Substitutions in an antibody Fv against a Planctomycetaceae protein

Our target is a carboxypeptidase regulatory-like domain-containing protein from Planctomycetaceae.

Here is its sequence: MIHTLRCTILLTVTSLLAGCGSGDSVQLYQYSGTVTFEGQPVVYGQVEFLPDVEKGNDGPRGVAEIIDGKYDTSANGGRGFIGGAAILKITALKQRPPEVADETQEVPPVESICVAFPMEMSLEEKSTTIDLKIPVEADGYNGFKAQASSSRDP

And here is the starting Fv, numbered sequentially along each chain: VH: QVQLQQSGAEVKKPGESLKISCEASGYTDDDLLLGWVRQMPGKGLEWMGIIFIEDGDTRYSPPFQGQVTITADRSITTAYLEWSSLKASDTAMYYCARVTFQLFGSFEGPWGQGTLVTVSS VL: DIQMTQSPDSLAVSLGERATINCESSQTLFQFVVRRDRLAWYQQKPGQPPKLLISWATNLESGVPDRFSGSGSGTSFTLTISSLQAEDVAVYYCQQGDDEIATFGQGTRLEIK

All the structures and outcomes we discuss are computed predictions, untested by experiment.

We begin with light-chain V33→P in CDR-L1, and computed binding goes down sharply against the template, our best design so far, here the starting Fv. The valine rests against target G45, Q46, T91 and L93; with proline, the Fv cannot be placed reliably. Proline restricts the backbone and lacks an amide hydrogen, so it may distort this loop. We keep valine.

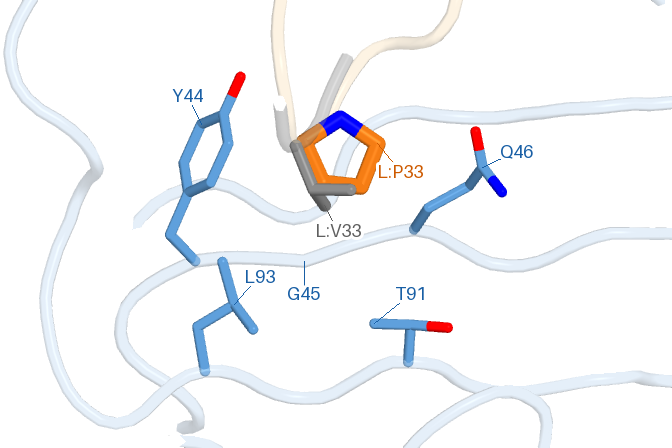
Light-chain V33→P, with the old side chain in gray, the new one in orange, and target Y44, G45, Q46, T91 and L93 in blue. Throughout, dashed lines are the polar contacts of just the one model drawn; a bond that most other predictions lack is treated as absent in the text.

Next comes heavy-chain L103→T in CDR-H3, which leaves computed binding about level. The smaller, polar threonine gives up leucine's contact with target V115. As the Fv shifts, light-chain V34 leaves target V107, while light-chain R36 gains a hydrogen bond to the backbone of target Q105. Perhaps these changes cancel. The template stays.

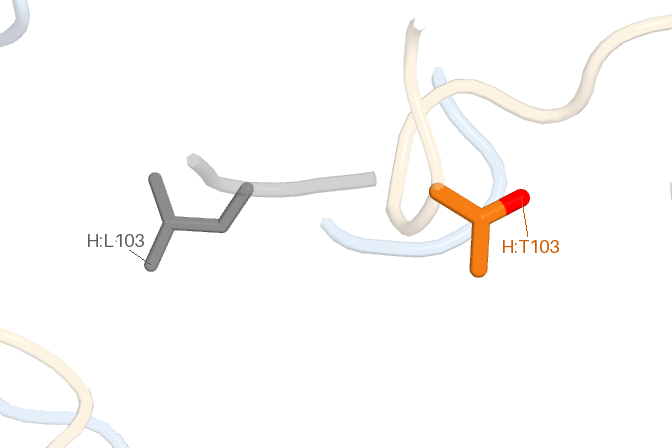
Heavy-chain L103→T, with the old binder overlaid on the new pose and no target residue close enough to draw.

With heavy-chain F52→K in CDR-H2, computed binding goes up. The phenylalanine lies against target F144, whereas the lysine only grazes it. But the Fv repositions: heavy-chain L103 reaches target T91, and light-chain R36 settles against target E103 and hydrogen-bonds to its backbone. The benefit may therefore be indirect. This mutant becomes the template.

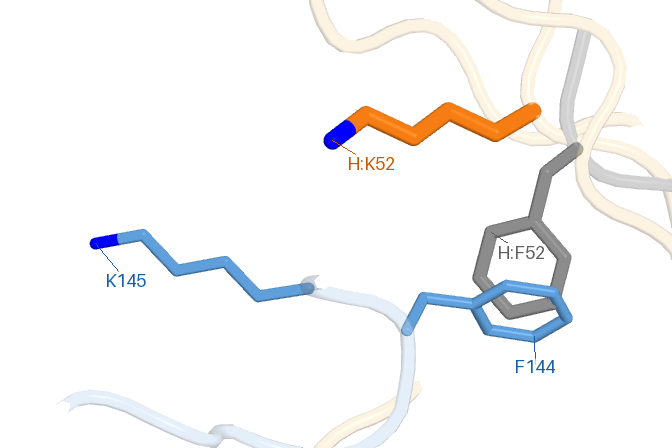
Heavy-chain F52→K beside target F144 and K145.

Light-chain I101→W, in CDR-L3, is disfavored by the calculation. The isoleucine has no lasting contact with the target, and the tryptophan merely brushes target R61, while heavy-chain L103 loses target T91. The large ring seems to add bulk without finding a useful surface, and we leave it behind.

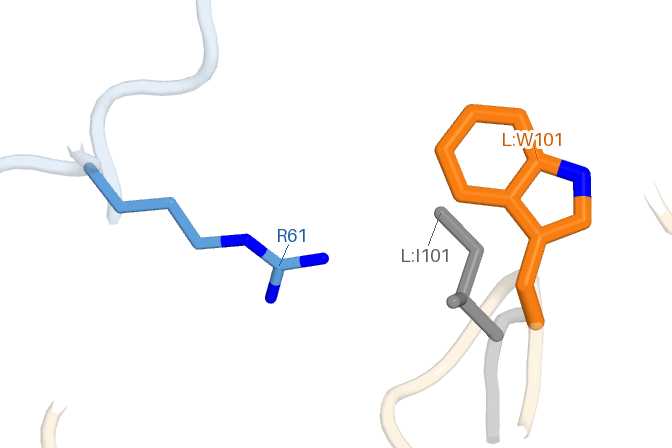
Light-chain I101→W near target R61.

Now take light-chain V33→A. The calculation favors it, and we carry it forward. Where valine touches target G45, T91 and L93, alanine touches only L93, and heavy-chain L103 also comes away from T91. However, light-chain Q31 gains a hydrogen bond to target Q46. One reading is that a small side chain lets the loop settle, provided it leaves the backbone free of proline's constraints.

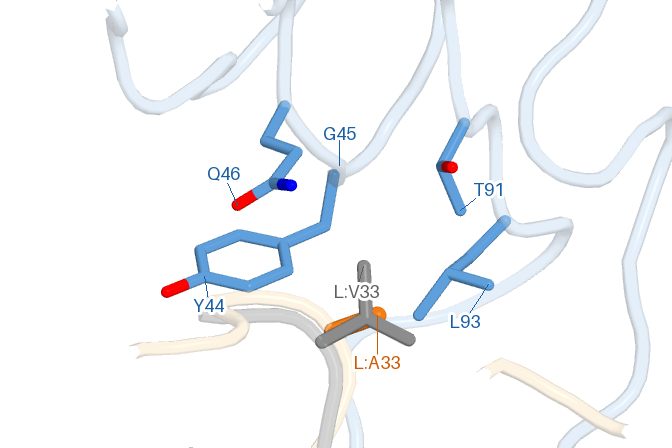
Light-chain V33→A among target Y44, G45, Q46, T91 and L93.

One position over, light-chain F32→I sends computed binding far down. Both residues make a backbone hydrogen bond to target Q46 and sit against Q46, E65 and G77. Isoleucine, though, misses target V63, and light-chain Q27 loses target P60. The flat ring probably covers this strand surface in a way that a shorter, branched side chain cannot. Phenylalanine stays.

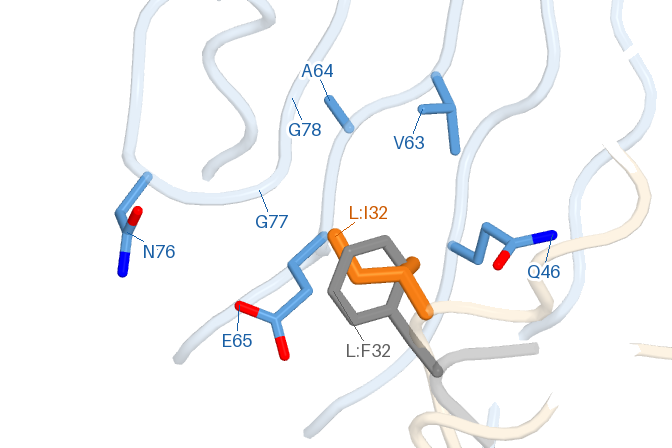
Light-chain F32→I with target Q46, V63, E65, G77 and their neighbors.

For light-chain R36→H, also in CDR-L1, computed binding is essentially unchanged. Histidine preserves the contact with target V107 but gives up arginine's packing against target E103 and its hydrogen bonds to the backbone of E103 and Q105. Those bonds apparently add little here, perhaps because water can replace them. The template retains arginine.

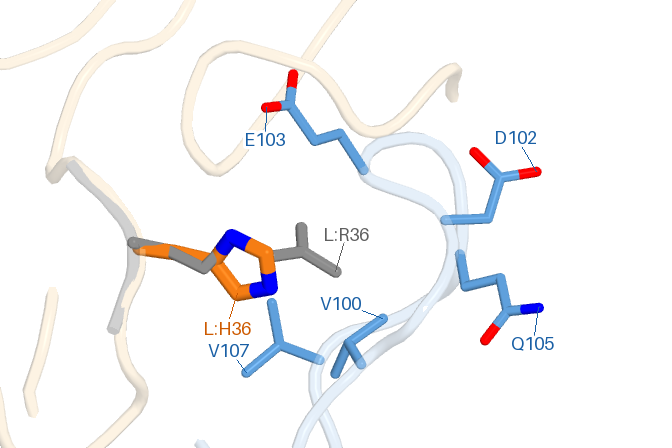
Light-chain R36→H alongside target V100, D102, E103, Q105 and V107.

In CDR-L3, light-chain D98→E brings computed binding down. The salt bridge to target R61 survives, and packing is added there and elsewhere, including heavy-chain F104 against target T91 and V115. Yet light-chain E100 loses its salt bridge to target K89, and light-chain I2 and D99 part from target R61 and A116, respectively. The extra methylene may push this acidic loop out of alignment, so we keep aspartate.

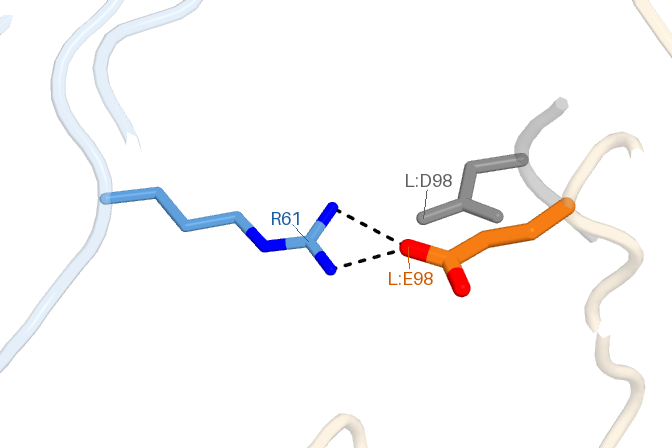
Light-chain D98→E next to target R61.

The next mutant combines heavy-chain D57→F in CDR-H2 with light-chain F30→D and R38→H in CDR-L1. It is strongly disfavored by the calculation. In a shifted pose, heavy-chain positions 57 and 59 both lose their packing against target F144, and the new phenylalanine only skims target G143. Light-chain position 30 goes from a glancing contact with target Q46 to a salt bridge and a backbone hydrogen bond with target R61, but light-chain position 38 loses its salt bridge to target E48. The losses appear to outweigh the gains, though we cannot blame any single substitution. None is kept.

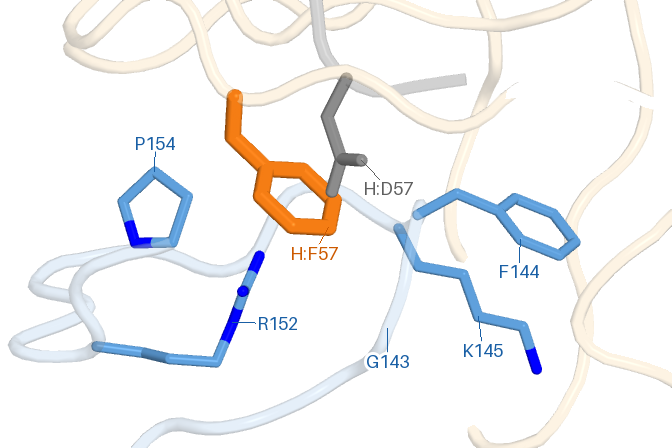
Heavy-chain D57→F with target G143, F144, K145, R152 and P154.

Consider light-chain R35→Y and R38→Y in CDR-L1, together with N59→H in CDR-L2. Computed binding goes down. Light-chain Y35 removes a positive charge near target R96 and hydrogen-bonds to target Y44 and E65. Light-chain H59 turns a faint contact into packing against target E106 and a hydrogen bond to the T104 backbone. But the Fv moves, and light-chain Y38 cannot replace the salt bridge to target E48. That loss is shared with the previous mutant, which is suggestive without isolating it. The template stands.

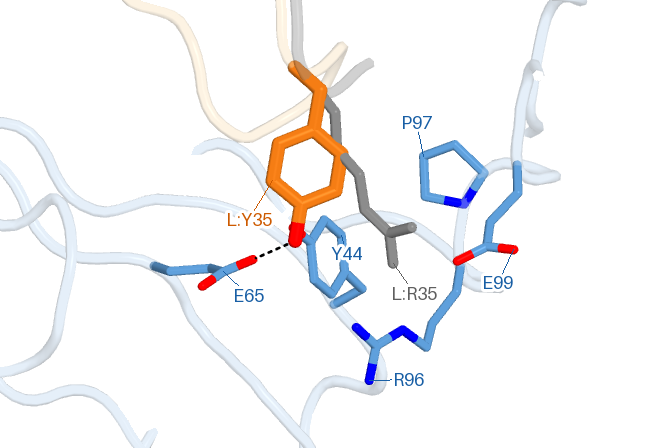
Light-chain R35→Y amid target Y44, E65, R96, P97 and E99.

Back in CDR-H2, heavy-chain R59→Y is disfavored by the calculation. Arginine and tyrosine both lie against target F144, so the contacts do not explain the difference. We keep arginine.

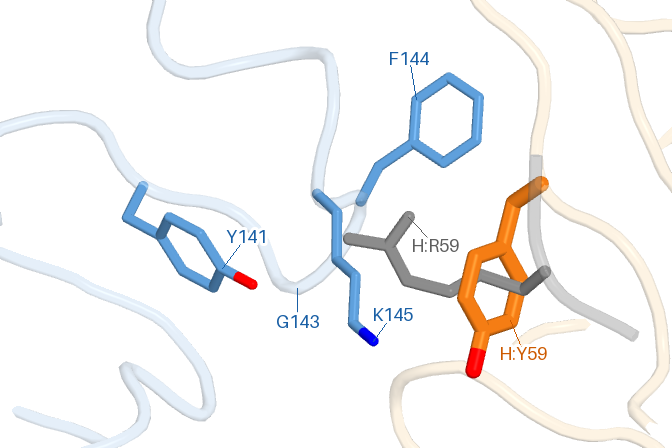
Heavy-chain R59→Y near target Y141, G143, F144 and K145.

When we make light-chain Q27→R in CDR-L1, computed binding drops. Glutamine nestles against target P60 and R61 and hydrogen-bonds to the R61 backbone. Arginine retains only the packing against R61, and light-chain I2 loses touch with that residue. Trading a hydrogen bond for neighboring positive charges is a plausible cost, and glutamine stays.

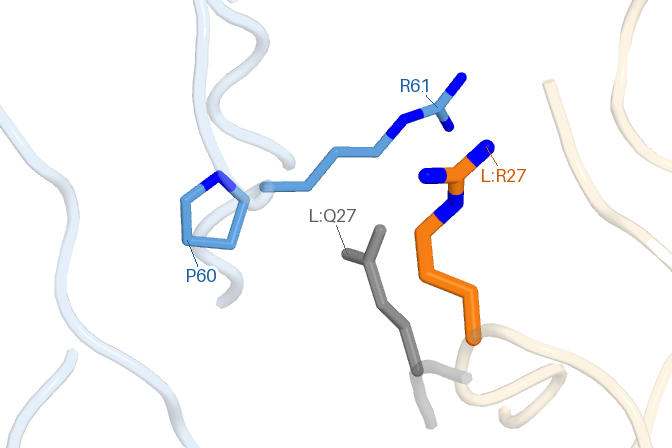
Light-chain Q27→R beside target P60 and R61.

Now we combine light-chain Q31→M in CDR-L1 with T58→K and N59→R in CDR-L2, and computed binding goes up. Methionine stays against target Q46, without glutamine's hydrogen bond. Lysine exchanges threonine's hydrogen bond to the backbone of target E103 for a salt bridge to its side chain, and rests against T104. Arginine, where asparagine hardly reaches, lies along target T104, Q105 and E106 and forms a salt bridge with E106.

The pose also adjusts, adding hydrogen bonds from the light-chain A33 backbone to target Q46 and from light-chain R36 to the backbone of target E106. Long, positive side chains seem to suit this acidic loop, although the credit belongs to the three substitutions together. All enter the template.

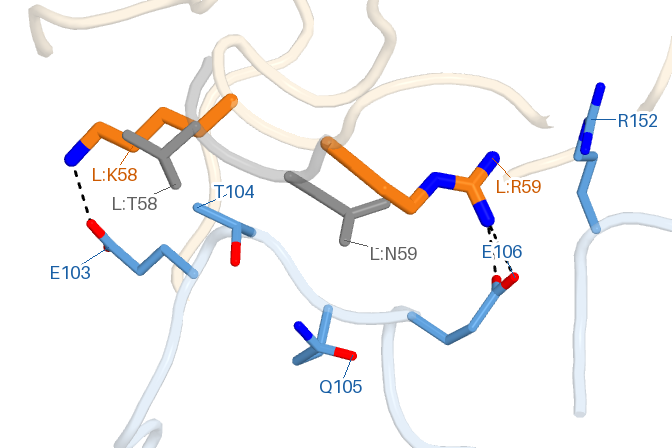
Light-chain T58→K and N59→R with target E103, T104, Q105, E106 and R152.

Heavy-chain E108→L, in CDR-H3, lowers computed binding. Neither side chain holds a contact with the target. Heavy-chain D31, F101 and F104 gain packing, while light-chain K58 loses target T104, so the contacts offer no clear explanation. Glutamate is retained.

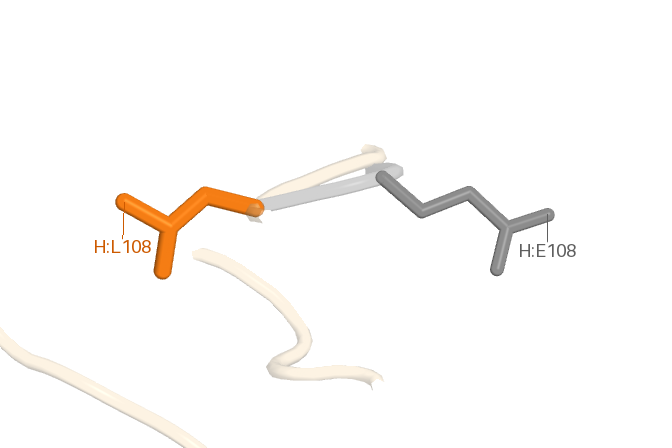
Heavy-chain E108→L, with the old binder superimposed on the new pose and no target residue within drawing range.

With light-chain T103→N in CDR-L3, computed binding goes down, and the template is unchanged. Threonine just brushes target M1, and asparagine finds no stable partner. The Fv shifts, and light-chain K58 again leaves target T104, hinting at an indirect effect.

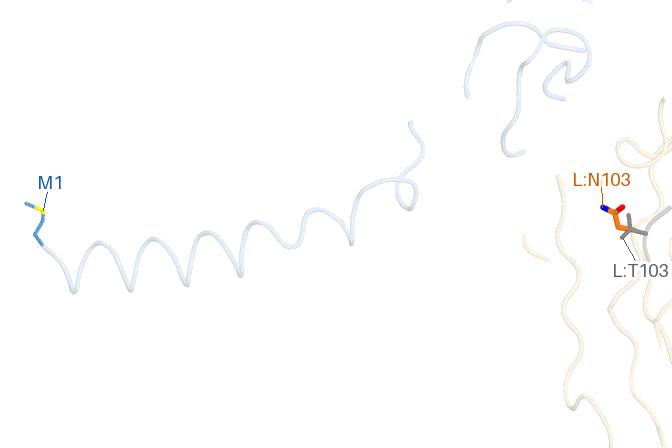
Light-chain T103→N near target M1.

Our best design therefore carries heavy-chain F52→K and light-chain Q31→M, V33→A, T58→K and N59→R. Its computed binding is far above that of the starting Fv, and its interface is predicted with confidence.

Here is its sequence: VH: QVQLQQSGAEVKKPGESLKISCEASGYTDDDLLLGWVRQMPGKGLEWMGIIKIEDGDTRYSPPFQGQVTITADRSITTAYLEWSSLKASDTAMYYCARVTFQLFGSFEGPWGQGTLVTVSS VL: DIQMTQSPDSLAVSLGERATINCESSQTLFMFAVRRDRLAWYQQKPGQPPKLLISWAKRLESGVPDRFSGSGSGTSFTLTISSLQAEDVAVYYCQQGDDEIATFGQGTRLEIK

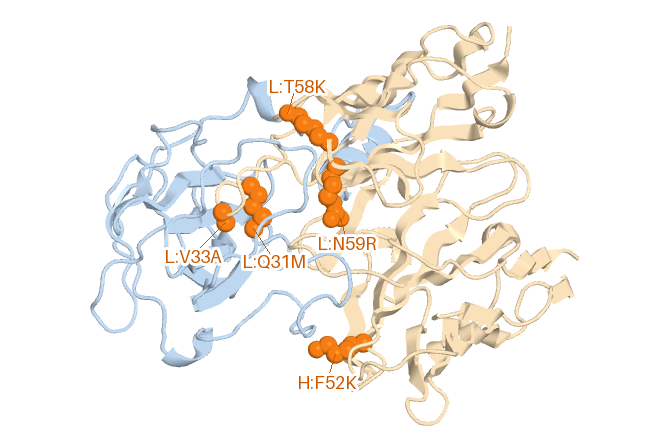
The whole final complex, with the target in pale blue, the binder in pale orange, and side chains that differ from the start as orange spheres.

So what does this target want? The predictions favor a CDR-L1 fitted against the strands around target Q46, with an aromatic ring at light-chain 32 and a small alanine at 33. Around that center, they favor complementary charges: light-chain R35 and R38 facing target E65 and E48, light-chain D98 facing target R61, and light-chain D99 and E100 facing target K89. Light-chain K58 and R59, favored as a set with M31, meet target E103 and E106. On the heavy chain, where CDR-H2 gathers around target F144, lysine is preferred to phenylalanine at 52, and arginine to tyrosine at 59.

On the light chain, the predictions argue against proline at 33, isoleucine at 32, a positive charge in place of Q27, a longer acid at 98, tryptophan at 101 and, more tentatively, giving up R38. They also favor leaving heavy-chain E108 and light-chain T103 as they are, even though these make little or no contact with the target.